User: What surface does this 69-residue minibinder cover on its target, the Saccharomycetaceae 5'-deoxynucleotidase YBR242W?

Target: MTATITNKKSCSGSVEAGKTRLTTEWKPESQVPQYVKNELSKPHPNYILAFLNVVQQLKIQRRTGYLDLGIKECESISDHMYRLSIITMLIKDSRVNRDKCVRIALVHDIAESLVGDITPVDPIGKEEKHRREWETIKYLCNALIKPYNEIAAKEIMDDWLAYENVTSLEARYVKDIDKYEMLVQCFEYEREYKGTKNFDDFFGAVASIKTDEVKGWTSDLVVQRQKYFADLTQSITK

Starting binder: MRSRKSNAGLFSHISWDDVRSPEGFLRYLRMMIRKGASDETLENFTRNFAASSGLVTEDEAFDEYRAAL

Folding the sequences together gives this model.
């Protein structure tokens, strides 16, 4: 009569015991929307649409740090990646191939479409984070892109690896500009909220910026921000 | 209003690049303590620093954590 207990027990038991520390490896397929899996099971899948449907997640996932500070309708992950890419077009350093920077910036966070953002405060270590992201990049490139365009699949994978491993000056610039874009956005929110929200803790990232050109941009931003808060304090305490 | 993803949310801006040195670790650790981060958050951070940096053992990193409390 209750033979269905096996199904129920299996589902809940494995998730529960799965804290699983030991039993089930995370797979990118587990995060793919069911309607995309349905498309991929057809005799002639539309691989372009399947890939775009996964990338959609970057357009709707909000940047969590901003949400926690009460920024309503904050930017998505893709909004960040877009402005990052625009900023890379502005690099003056003649040693840099800016077109390569644009490409790296556009794909650097693409694995978050299925992995989400794993940070140093999560119970997941850096090696497992890298494994999940690498498995996701392999899935996106080999299962979704390569069946349609093998050259694009290889180029996207190579650009992501360049960012992940910081194998070039272009990748170093993208890492620095990733932090700079965040700081620009923080200050824009501080202005929008008229100084009632403060992102001082985010500005610790200044210490991680390595390239001279981006350090210069960041210094100018910090100076302008310091003046904004100084003027605001005078206005309030008058 | 935010449901916490598998982390503290308020600290999700901390990158793995930021915790590669003892100085970066201590700076963020002290900030998180001031902001009232949970013991679980602080312990995850401490463990992840030791494992990813290779500069200290887990025990040594936890000694620093306990000293900062």
């Amino acid at each position: 009569m209750t033979a269905t207990i096996t199904n129920k027990k299996s589902c809940s038991g494995s998730v529960e015991a799965g804290k699983t520390r030991l039993t089930t490896e995370w797979k990118p397929e587990s995060q793919v929307p069911q309607y995309v899996k349905n498309e991929l099971s057809k005799p002639h899948p539309n691989y372009i649409l399947a890939f775009l449907n996964v990338v959609q997640q970057l357009k709707i996932q909000r940047r969590t740090g901003y949400l926690d500070l009460g920024i309503k309708e904050c930017e998505s992950i893709s909004d960040h990646m877009y402005r990052l890419s625009i900023i890379t077009m502005l690099i003056k350093d003649s040693r840099v191939n800016r077109d390569k920077c644009v490409r790296i910036a556009l794909v650097h966070d693409i694995a978050e479409s299925l992995v989400g953002d794993i940070t140093p405060v999560d119970p997941i270590g850096k090696e497992e984070k890298h494994r999940r992201e690498w498995e996701t990049i392999k899935y996106l490139c080999n299962a979704l892109i390569k069946p349609y365009n093998e050259i694009a699949a290889k180029e996207i994978m190579d650009d992501w690896l360049a960012y992940e491993n910081v194998t070039s000056l272009e990748a170093r610039y993208v890492k620095d500009i990733d932090k700079y874009e965040m700081l620009v956005q923080c200050f824009e929110y501080e202005r929008e909220y008229k100084g009632t929200k403060n992102f001082d803790d985010f500005f610790g990232a200044v210490a991680s910026i390595k390239t001279d050109e981006v350090k210069g941009w960041t210094s100018d931003l910090v100076v302008q921000r310091q003046k904004y808060f100084a003027d605001l304090t005078q206005s309030i305490t008058k | 209003m935010r449901s916490r993803k598998s982390n503290a949310g308020l600290f999700s801006h901390i990158s793995w690049d930021d915790v590669r040195s003892p100085e970066g670790f201590l700076r963020y650790l002290r900030m998180m303590i001031r902001k009232g981060a949970s013991d679980e958050t602080l312990e995850n951070f401490t463990r992840n620093f030791a494992a990813s940096s290779g500069l200290v053992t887990e025990d040594e990193a936890f000694d620093e954590y306990r000293a900062a409390l």

Reply: It covers the target loop from D117 to G125, including the nonpolar P120 and V121, and helical patches around D68, K126, K179 and F202. All structures and binding effects here are computed and would need experimental confirmation.

User: Each mutant builds on the best design so far, the parent sequence. Binder F45 rests against target P120 and V121, while K5 and N7 make no steady contact. Is binding lost with K5N, N7V and F45I?

Reply: Yes, predicted binding declines sharply, and the mutant cannot be placed reliably. Isoleucine may cover the target loop less well than an aromatic ring, though the other substitutions could contribute.

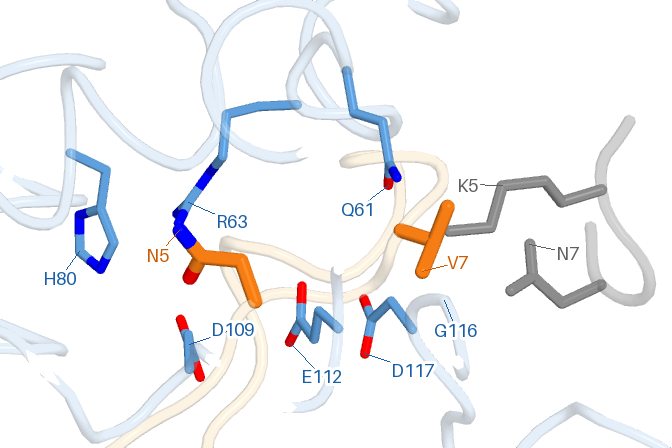
Binder N7V and K5N on the parent's pose near target Q61, R63 and D117, with old side chains gray, new ones orange and target residues blue. In every panel, a dashed line is a polar contact in that particular model; the text goes by what most predictions agree on, which may be fewer bonds.

User: Binder D17 forms a salt bridge with target K179; S6 and N7 lack steady partners. Are S6E, N7Q and D17S bad news?

Reply: Yes, modelled binding suffers badly. S17 only grazes K179, E6 grazes target D68, the pose shifts, and binder S12 loses its hydrogen bond to target T64. Losing the charge pair is a plausible cause.

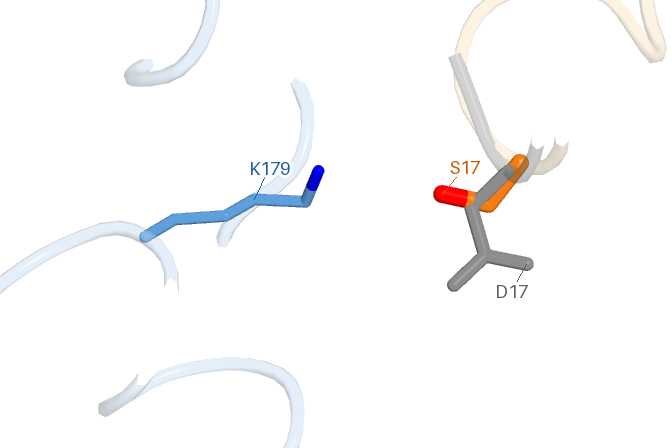
Binder D17S near target K179, with the parent laid onto the new pose.

User: Binder L10 touches target D68 and hydrogen-bonds to it through the backbone. H13 lies against target D201 and F202, bonding to D201's backbone; binder A68 has no partner. Does the L10A, H13F, A68L mutant outperform the parent sequence?

Reply: Yes, it is predicted to, and it becomes the parent sequence. In a shifted pose, A10 keeps the backbone bond, and F13 meets D201 and F202 without a hydrogen bond. A nonpolar ring may suit F202 better, but no substitution is tested alone.

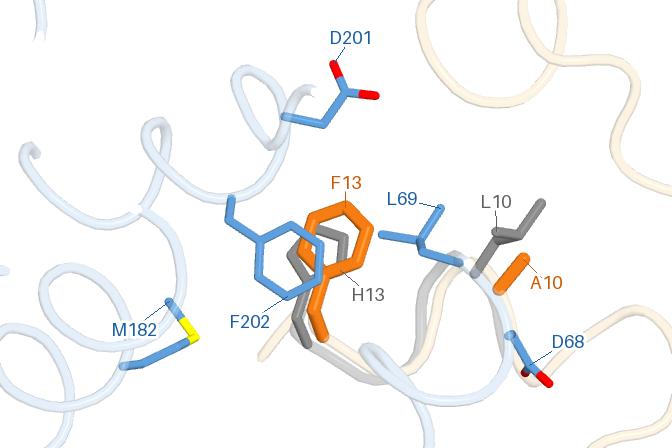
Binder H13F and L10A near target D68, D201 and F202.

User: Binder G9 brushes target T64, G65 and D68; P22 and R66 sit in helices off the interface. Would you keep or drop G9A, P22E and R66E?

Reply: Either way; computed binding hardly shifts, so the parent sequence stays. A9 brushes G65 and D68, apparently adding little.

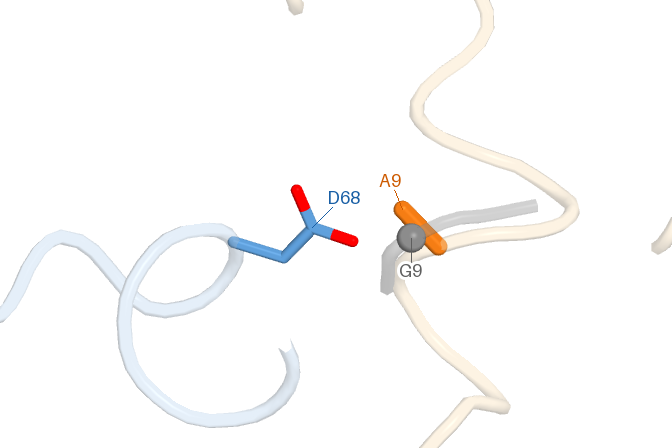
Binder G9A beside target D68.

User: Binder D17 pairs with target K179, T41 leans on target V121, and E58 has no steady contact. Are D17E, T41S and E58R a gain or a loss?

Reply: Seemingly a loss, by prediction. E17 bridges to both target R172 and K179, but S41 scarcely reaches V121. Losing threonine's methyl group may cost more than the added salt bridge returns.

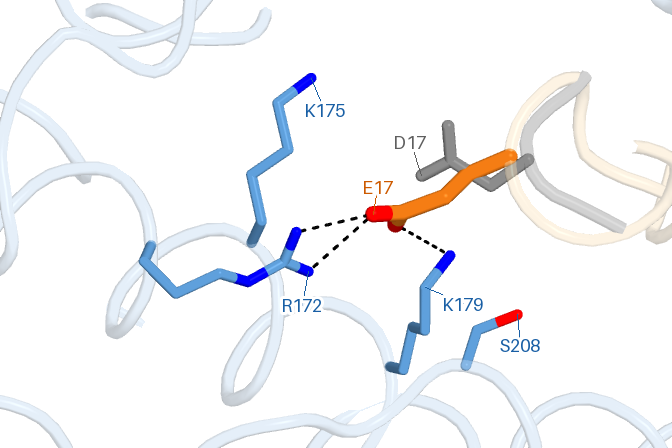
Binder D17E near target R172, K175 and K179.

User: Binder G9 skims the target's D68 patch, T41 meets target V121, and S53 has no partner. Do G9A, T41V and S53T make a weaker or stronger binder?

Reply: Stronger, the predictions suggest, and this becomes the parent sequence. A9 still only skims, T53 stays unengaged, and V41 sits against V121. Swapping a hydroxyl for a methyl plausibly suits that nonpolar neighbor, although T41V is not isolated.

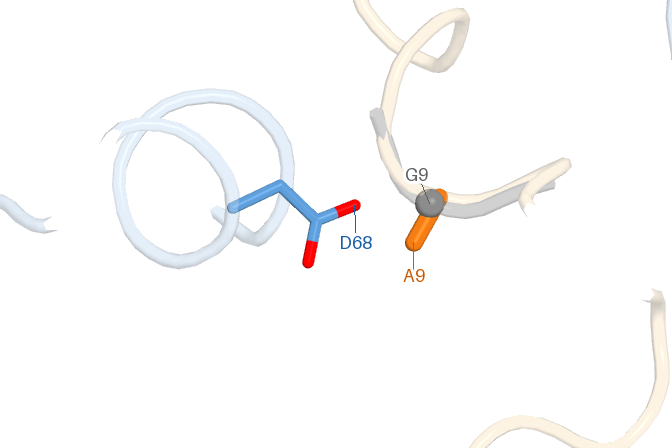
Binder G9A beside target D68.

User: Binder I14 grazes target T119 to V121, M31 rests on target D201, and E40 grazes the target's own S12. Is binding lost with I14H, M31H and E40H?

Reply: Yes, predicted binding falls steeply, with no dependable placement. Polar histidines at 14 and 31 might disrupt nonpolar packing, but there are no contacts to check.

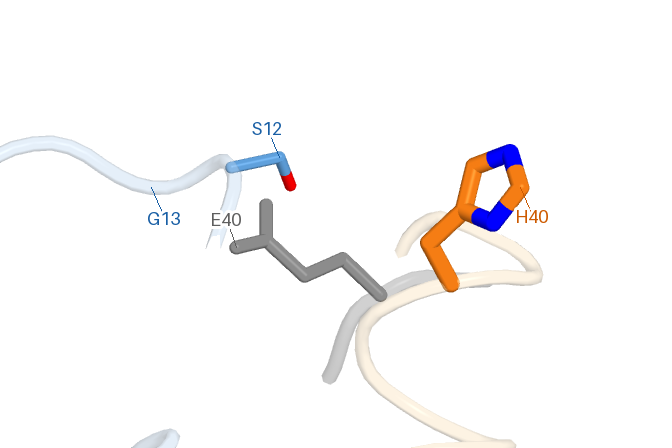
Binder E40H on the parent's pose near target S12 and G13.

User: Binder W16 hydrogen-bonds to target I118's backbone and lies across T119, P120, G125, K126 and K129. Binder M31 meets target D201, and N48 bonds to the target backbone at P120 and D122. Are W16D, M31K and N48M bad news?

Reply: Yes, computed binding suffers greatly, and no trustworthy arrangement emerges. Aspartate lacks tryptophan's broad surface, and methionine cannot replace asparagine's hydrogen bonds; either could matter.

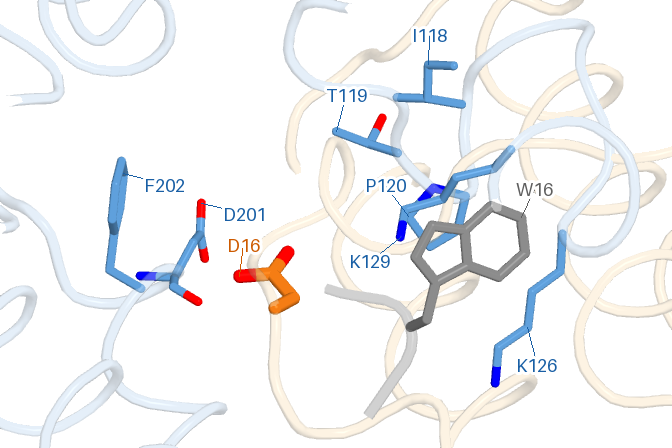
Binder W16D on the parent's pose near target I118, P120 and K129.

User: Binder W16 spans the target loop, A9 brushes the target's D68 patch, and Y28 brushes target D201, G204 and A205. Does the A9K, W16F, Y28F mutant outperform the parent sequence?

Reply: No, it is predicted to underperform. F16 keeps most of the packing but loses G125 and the I118 bond, perhaps because it is smaller and lacks the indole NH. K9 touches lightly and F28 disengages. Binder D17 switches from target K179 to K175, and target P120 trades packing with binder V19 for N48.

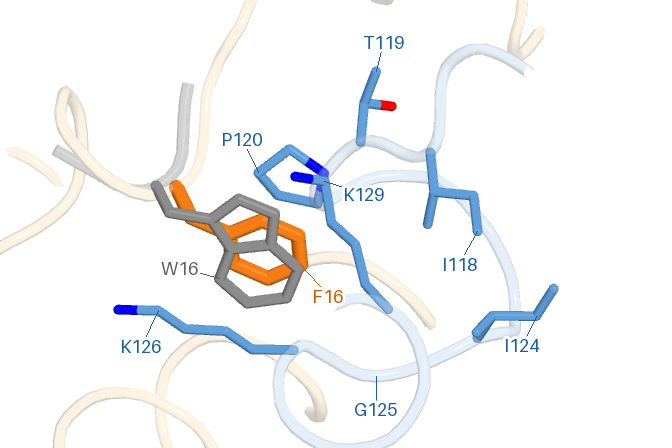
Binder W16F near target I118, P120, G125 and K126.

User: Binder D18 pairs with target K179 and hydrogen-bonds to S208. Binder V41 and F45 cover target V121, with F45 also on P120. Would you keep or drop D18E, V41F and F45Y?

Reply: Drop them; modelled binding suffers severely, leaving the binder's position uncertain. Every side chain grows, so crowding is a reasonable guess.

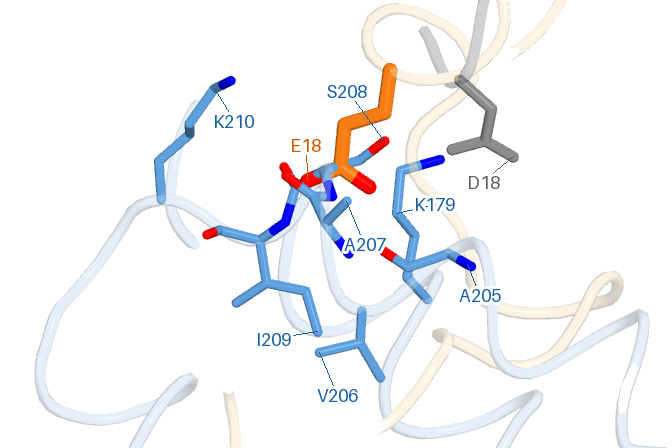
Binder D18E on the parent's pose near target K179, A205 and S208.

User: Binder K5 has no partner, A9 skims the target's D68 patch, and W16 covers the target loop. Are K5D, A9N and W16E a gain or a loss?

Reply: Seemingly a large loss, with no convincing complex predicted. Removing the indole is the likeliest cause, consistent with the earlier W16 replacements.

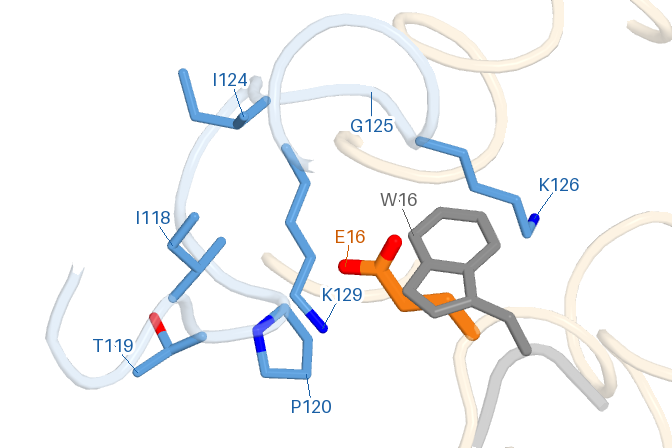
Binder W16E near target I118, P120, K126 and K129.

User: Binder S15 and D18 both engage target K179, D18 also bonds to target S208, and S52 touches target K126. Do S15M, D18Y and S52Y make a weaker or stronger partner?

Reply: Much weaker, it appears from the prediction, which settles on no reliable pose. Bulky, uncharged replacements probably dismantle the polar network around K179.

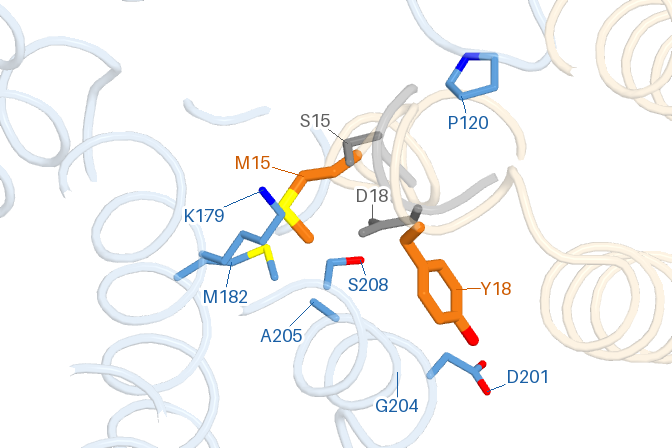
Binder D18Y and S15M near target K179, M182 and S208.

User: Binder F13 lies against target D201 and F202; K5 and R20 lack steady contacts. Is binding lost with K5F, F13W and R20E?

Reply: No, predicted binding is preserved, and the parent sequence stays. W13 keeps those neighbors and reaches target G65, while binder D17 adds a salt bridge to target K175. The larger ring seems tolerated, without evident benefit.

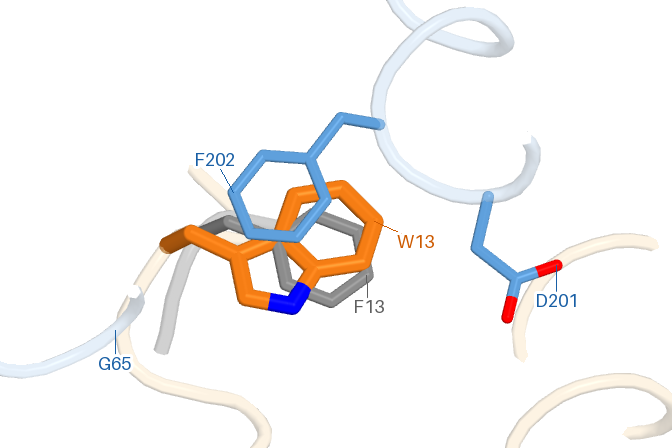
Binder F13W near target G65, D201 and F202.

User: Binder Y28 brushes target D201, G204 and A205, M31 rests on D201, and K5 is unengaged. Are K5Y, Y28G and M31D bad news?

Reply: Yes, expected binding suffers heavily, and placement becomes unreliable. Aspartate may repel D201, and glycine may destabilize the binder's first helix.

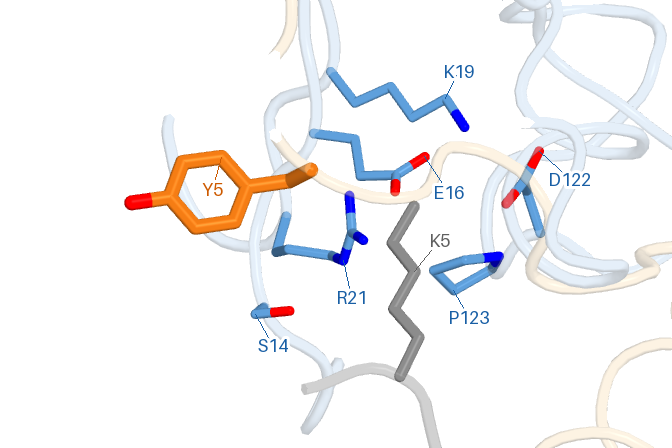
Binder K5Y on the parent's pose near target E16, K19 and D122.

User: Binder R20 and S21, in the loop, and G24, in the first helix, make no steady target contact. Does the R20E, S21T, G24A mutant outperform the parent sequence?

Reply: Yes, it outperforms in the predictions and becomes the parent sequence. The new residues stay unengaged and binder V19 leaves target P120, so contacts don't explain the gain. Alanine might steady the helix.

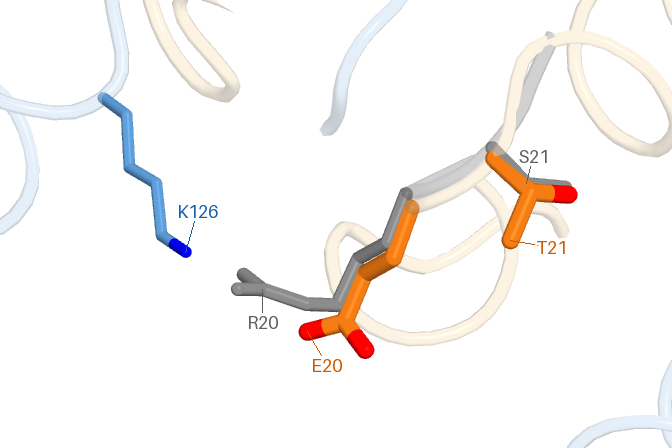
Binder R20E and S21T near target K126.

User: Binder A10 holds target D68, F13 meets target D201 and F202, and D17 pairs with target K179. Would you keep or drop A10R, F13K and D17N?

Reply: Drop them; computed binding falls far. R10 loses D68, N17 makes only glancing contacts, and binder S12 loses its bond to target T64. K13 lies against target Y66, F202 and the likewise positive R63. Repulsion and the missing salt bridge probably both contribute.

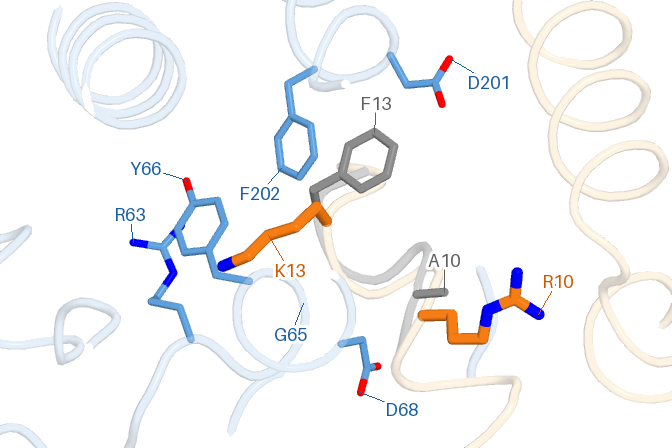
Binder F13K and A10R near target R63, Y66, D68 and F202.

User: Which design comes out best?

Reply: The one carrying G9A, L10A, H13F, R20E, S21T, G24A, T41V, S53T and A68L. It is predicted to bind far better than the start, with a confidently modelled interface.

Final binder: MRSRKSNAAAFSFISWDDVETPEAFLRYLRMMIRKGASDEVLENFTRNFAASTGLVTEDEAFDEYRALL

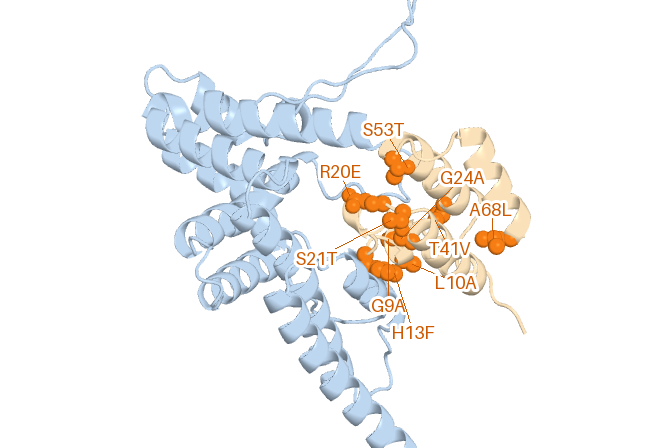
The final complex, with the target pale blue, the binder pale orange and side chains differing from the start as orange spheres.

User: What does this target want from a binder?

Reply: Because substitutions come in groups, individual roles are inferred. The predictions favor nonpolar cover for target V121 from binder F11, M32, V41 and F45. Along that target loop, they favor tryptophan at binder position 16, with N44 and N48 bonding to the target backbone.

Around this core, they favor binder S15 and aspartates at 17 and 18 facing target K179, and an aromatic ring at 13 against target F202. Binder M31, R34 and K35 meet target D201, while binder A10 and S12 hold target D68 and T64.

They disfavor replacing W16 or F45, removing the charge at 17 or 18, putting lysine at 13, or making 31 polar or charged. At 41, they lean toward compact, nonpolar valine over small serine or bulky phenylalanine.